Client: The target is an Avd-like protein, possibly just one domain of it: MALAKDLQIYKDTFELVDKLTAMKVGFPRMYRYDLGEKMTSVALELFEYIQLANMYADNRHQYMMGFRVKFELLKTILRLCFKRKLFSEKQAADICRLTTIIGRQATAWGNSKKG

The starting nanobody is: QVQLVESGGGLVQPGGSLRLSCAASGSLFRYSLMGWYRQAPGKQRELVAHITYSGITHYADSVKGRFTISRDNAKNTVYLQMNSLKPEDTAVYYCNERPSYLARLLGLVDDDENSWGQGTQVTVSS

Here is the predicted structure of the unmutated complex.
Amino acid sequence: MALAKDLQIYKDTFELVDKLTAMKVGFPRMYRYDLGEKMTSVALELFEYIQLANMYADNRHQYMMGFRVKFELLKTILRLCFKRKLFSEKQAADICRLTTIIGRQATAWGNSKKG
Amino acid sequence: QVQLVESGGGLVQPGGSLRLSCAASGSLFRYSLMGWYRQAPGKQRELVAHITYSGITHYADSVKGRFTISRDNAKNTVYLQMNSLKPEDTAVYYCNERPSYLARLLGLVDDDENSWGQGTQVTVSS
């Protein structure tokens, strides 16, 4: 099993989750415990798929397919948050940059050969 | 510090069923990758199943379709439902806790150190 700190998808997903967690603190109460909680819980699941894909290379494609499904859900939640003005323009730009990078990494890693 | 206590083992006939339980205590269960391993006499300990906090599972090929791992996060308990038991399933079954990548990310642990229970004996014999 490769060290988590050496996986680029782990590093970029960490940066995304770190930003989202910090932003959620500033959400109005009515959004924090519904939309905000869903945002962070779905982001947590991304790390679980990364861990399983790293631990079980023969099933990497399967786990990264699961990653991409949850990632699409996360992006949908983020669009709702943006529509409700829960993110600044700068925050939304940072999120978009990270989600673009992570999406490409997930596809590439899921299609990679064993090893 | 995580403490793991297994229960539910016993003697059962081939084709029978057992349900193992593992009660976890400690600060990290909520985020941990939980699992079951087994060790037959004279053999190395082998993976049976893992389950993440959110419920994503992995099974060894030898038990796929017959065993089901589940967890109840409110009770800090992990279960292994074992159906269609075979004599080859005879072993000591160990509950396992492994730090998640999230726990390592948050600095709650520094390494991949596993925690193990004491084990519960499962014997499948006619």

Where does it sit?

Consultant: On a mostly helical face. CDR2 meets target E48, L52, Y56 and Y63, while CDR3 covers Y10, F14, L44, F47 and Q51. Numbering is sequential along each chain, not by an antibody scheme. The structures and binding effects, however plausible, are computed rather than measured.

Client: Each design edits the best nanobody so far, the reference. Take L to F at position 33, I to L at 56, H to D at 58 and D to E at 112. Is that a predicted improvement?

Consultant: No, roughly equal. F33 extends from target M55 to E48, Q51 and L52, and E112 reaches A4. But L56 loses target L52 and Y63, and D58 gives up packing on Y56 while hydrogen bonding to N59 and Y63. Gains and losses may cancel. The start remains the reference.

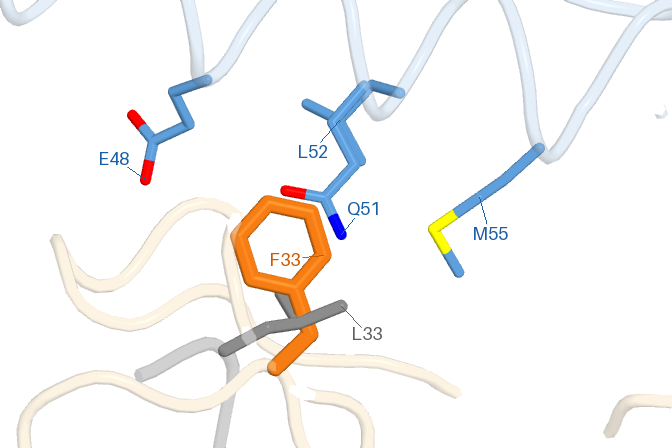
L to F at position 33 beside target E48, Q51, L52 and M55, with the old side chain gray, the new orange and the target blue. Each close-up shows one of several predicted models, with close polar atoms joined by dashes; some don't hold up in repeat predictions, and the text doesn't count them.

Client: Which way would I to W at position 56 and S to Y at 100 move predicted binding?

Consultant: Sharply downward, with no reliable pose. Binder I56 nestles against target Y49, L52 and Y63, while S100 only grazes Q51. Either large ring might crowd the interface.

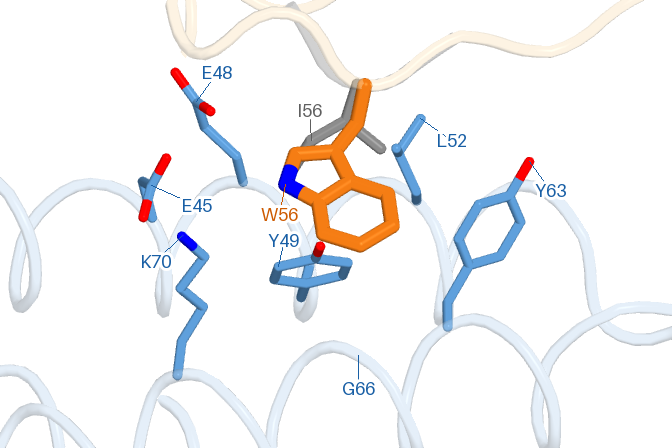
I to W at position 56, laid onto the reference pose near target Y49, L52 and Y63.

Client: Would L to V at position 33, I to V at 56, Y to R at 101 and L to I at 105 tighten or loosen the modelled grip?

Consultant: Loosen it greatly, leaving no trustworthy placement. Binder Y101 normally lies against target A4, Y10, I50 and Q51 and hydrogen bonds to N54. Arginine may suit that spot poorly, and the valines shorten side chains touching M55 and L52, but no single edit can be blamed.

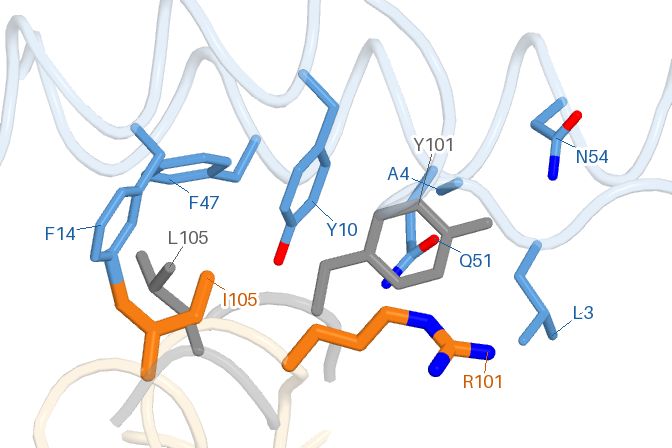
Y to R at position 101 and L to I at 105, near target Y10, F14, F47 and Q51.

Client: Are Y to K at position 101 and R to I at 104 expected to improve on the reference?

Consultant: No, a step backward. K101 touches only target Y10, losing the tyrosine's wider packing and its bonds to Q51 and N54. Position 104 makes no steady contact either way, so the missing ring is the likelier cause.

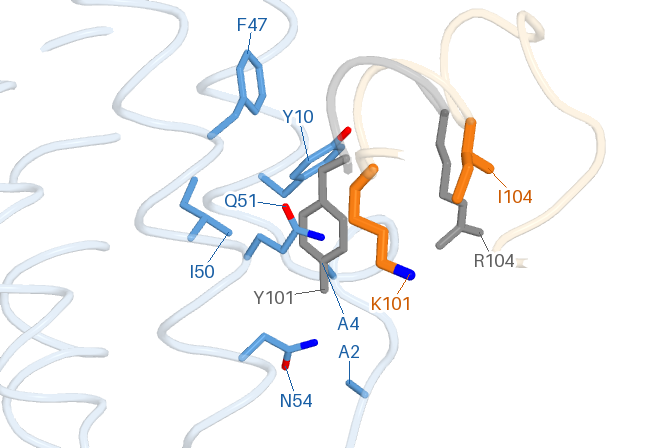
Y to K at position 101 and R to I at 104, near target A4, Y10, Q51 and N54.

Client: In what direction, if any, does P to R at position 99 move things?

Consultant: Predicted binding stays about level, and the reference stands. Both residues hydrogen bond to target Q51 through the backbone, which probably explains why the swap matters little.

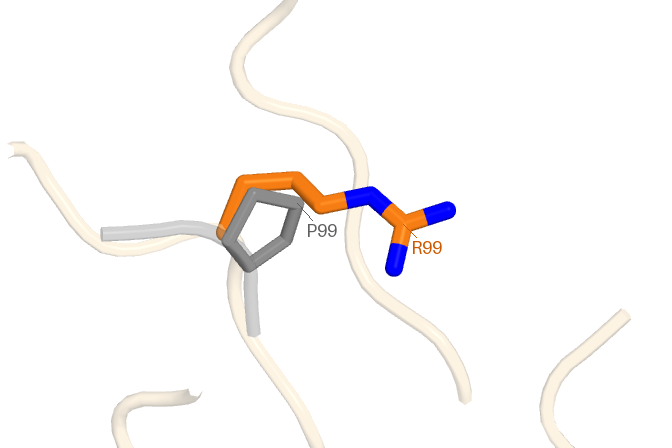
P to R at position 99, with no target residue close enough to draw.

Client: Tighter or looser with L to F at position 33, S to D at 54, L to T at 102 and L to N at 105?

Consultant: Far looser in the prediction, which finds no dependable pose. Binder S54 hydrogen bonds to target E48, where aspartate would face a like charge. The leucines at 102 and 105 cover target L44, Y10, F14 and F47, a greasy patch ill suited to polar replacements. Either could contribute.

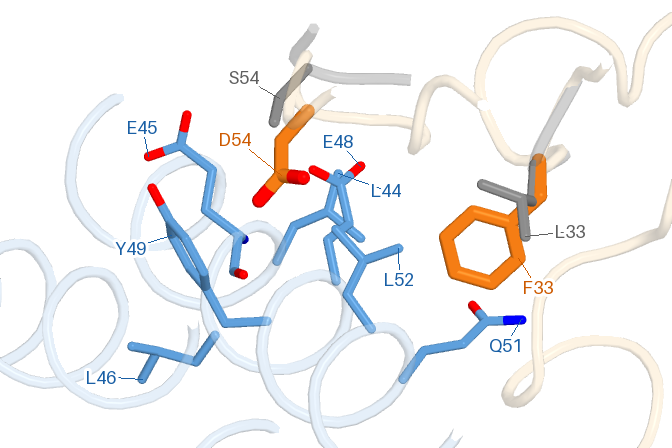
S to D at position 54 and L to F at 33, laid onto the reference pose near target E45, E48 and L52.

Client: Is L to I at position 105, alone, a predicted improvement?

Consultant: Yes, and it becomes the reference. Both side chains rest on target Y10, F14 and F47, so the contacts don't explain the gain. Isoleucine branches nearer the backbone and may fit those rings more snugly.

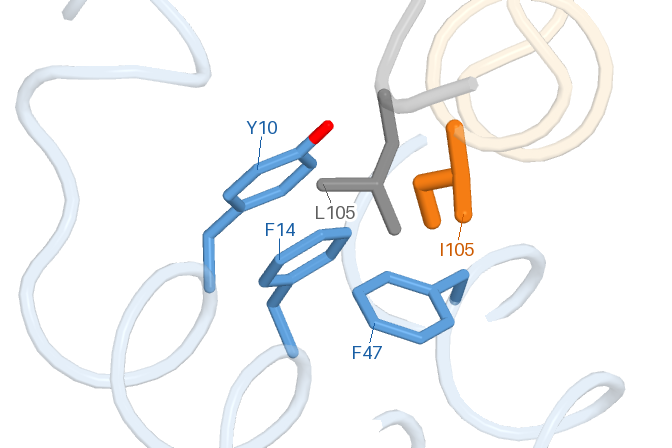
L to I at position 105 against target Y10, F14 and F47.

Client: Where do H to Y at position 58 and L to F at 102 take computed binding?

Consultant: Upward, and both carry forward. Y58 keeps the histidine's packing on target Y56, N59 and Y63, though not its hydrogen bond to Y63. F102 spreads from target L44 to A43 and F47, and binder Y31 now meets L44. Broader hydrophobic cover may help, though this design can't divide the credit.

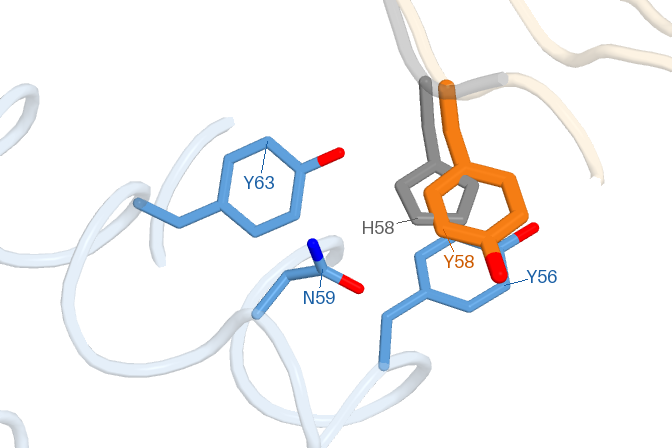
H to Y at position 58 beside target Y56, N59 and Y63.

Client: What do Y to A at position 31 and R to T at 104 do to the predicted grip?

Consultant: They loosen it. A31 hardly reaches target L44, which the tyrosine covers, and T104 loses the arginine's faint contact with A4 and Y10. Both edits remove surface, so either may matter.

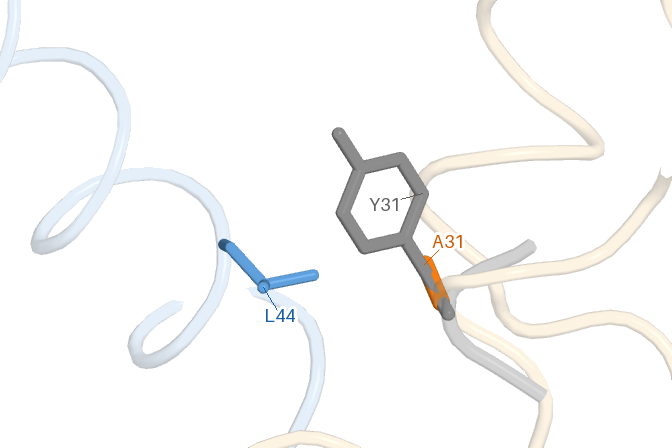
Y to A at position 31 near target L44.

Client: Consider R to Q at position 98, F to I at 102, R to I at 104 and D to E at 111. Is that expected to beat the reference?

Consultant: Yes, and all four are kept. I102 sits against target L44 and E48, giving up A43 and F47. Q98 only brushes Q51 and M55, where arginine packs on M55, and binder Y31 leaves L44. Neither I104 nor E111 has a steady contact. The contacts offer no clear reason for the gain.

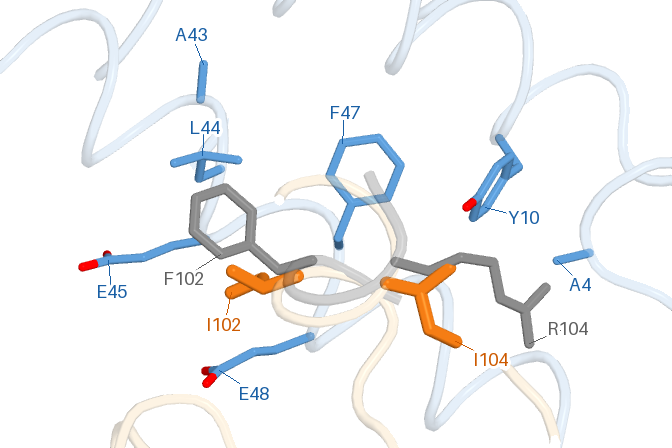
F to I at position 102 and R to I at 104, near target Y10, L44, F47 and E48.

Client: Which way does binding go with Y to H at position 58 and I to L at 105?

Consultant: Steeply downward, as modelled. H58 regains the hydrogen bond to target Y63 but loses N59, while L105 keeps F14 and F47 but loses Y10. Both edits undo earlier ones, and the restored bond evidently doesn't compensate.

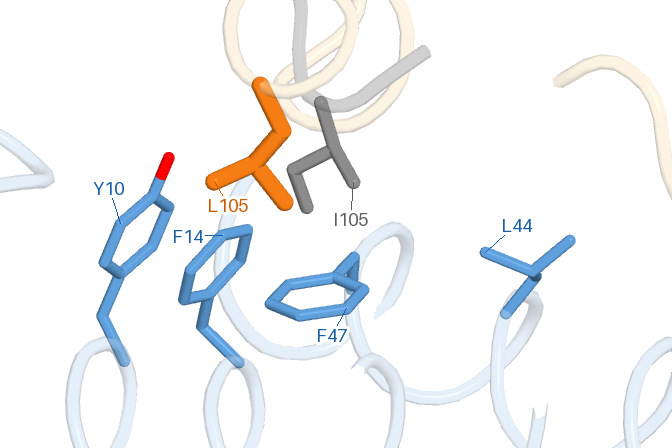
I to L at position 105 near target Y10, F14, L44 and F47.

Client: Does I to L at position 102 tighten or loosen the predicted hold?

Consultant: It loosens it. Leucine trades target L44 and E48 for F47, while binder Y101 and I105 both lose F47. Despite new contacts elsewhere, including binder Y31 on L44, the altered branching seems to unsettle the loop's packing.

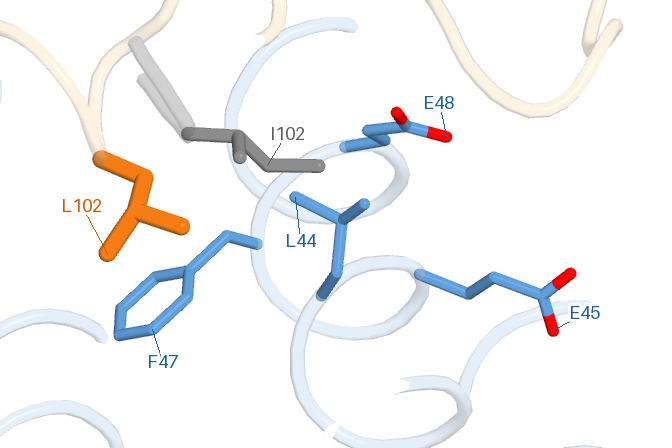
I to L at position 102 among target L44, E45, F47 and E48.

Client: Would Y to L at position 58 be a predicted improvement?

Consultant: No, a setback. Leucine keeps target Y56 and N59 and even adds Y63, so having more neighbours isn't enough. A broad, flat ring may simply lie better against Y56.

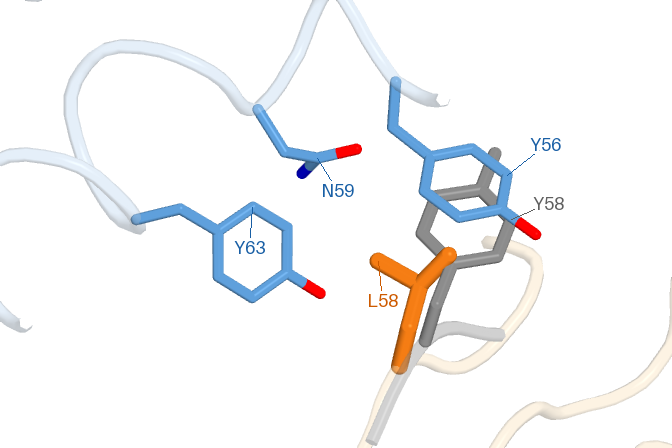
Y to L at position 58 beside target Y56, N59 and Y63.

Client: And the direction for H to M at position 50, T to R at 52, Y to H at 58 and P to Y at 99?

Consultant: Far downward in the prediction, with no credible pose. Methionine can't replace binder H50's hydrogen bond to target Y56, and arginine may be too long for T52's place against E48 and L52. With the ring at 58 and the proline also changed, the cause stays open.

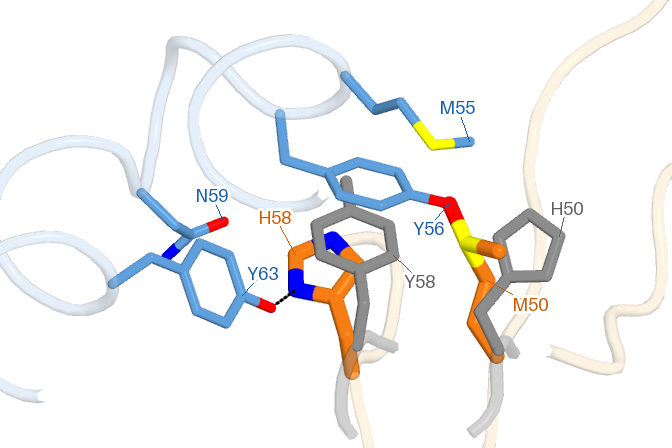
Y to H at position 58 and H to M at 50, near target M55, Y56, N59 and Y63.

Client: Would Y to F at position 58 tighten or loosen the modelled grip?

Consultant: Neither, likely, so tyrosine stays. Phenylalanine meets the same target Y56 and N59, suggesting that the six-membered ring matters and the hydroxyl adds little.

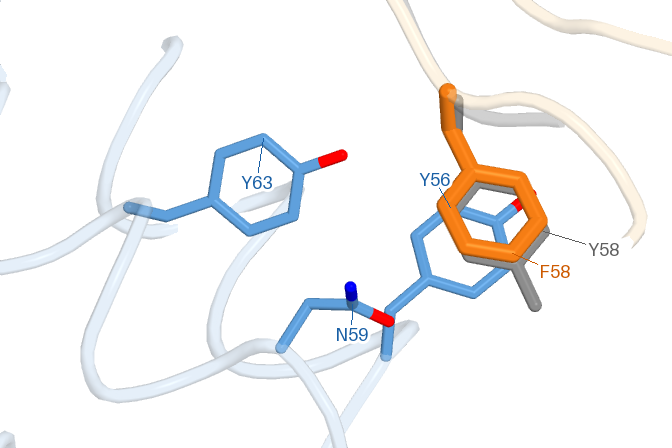
Y to F at position 58 beside target Y56, N59 and Y63.

Client: Which design is best overall?

Consultant: The one carrying Y58, Q98, I102, I104, I105 and E111. It is predicted to bind far better than the start, with a confidently modelled interface: QVQLVESGGGLVQPGGSLRLSCAASGSLFRYSLMGWYRQAPGKQRELVAHITYSGITYYADSVKGRFTISRDNAKNTVYLQMNSLKPEDTAVYYCNEQPSYIAIILGLVDEDENSWGQGTQVTVSS

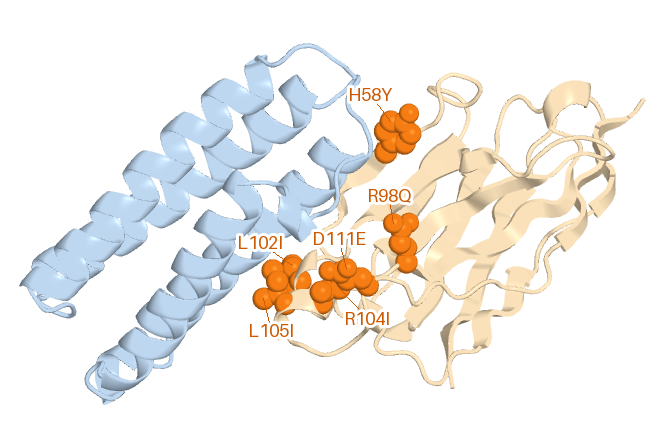
The final complex, with the target pale blue, the binder pale orange and side chains that differ from the start as orange spheres.

Client: So what does this target want from a binder?

Consultant: The predictions favor isoleucine over leucine at binder positions 102 and 105, against target L44 and the Y10, F14, F47 cluster. They favor tyrosine or phenylalanine at 58, against target Y56 and N59, and tyrosine at 101, spanning target Y10 to Q51 and N54. They also support keeping CDR2's other contacts: H50 bonding to target Y56, small polar T52 and S54 bonding to E48, and I56 against Y49, L52 and Y63. Position 99 tolerates arginine.

The predictions disfavor leucine at 58. On weaker evidence from combined edits, they also argue against charge at 101, polar residues at 102 and 105, an acid facing target E48, and bulk at binder 52 or 56.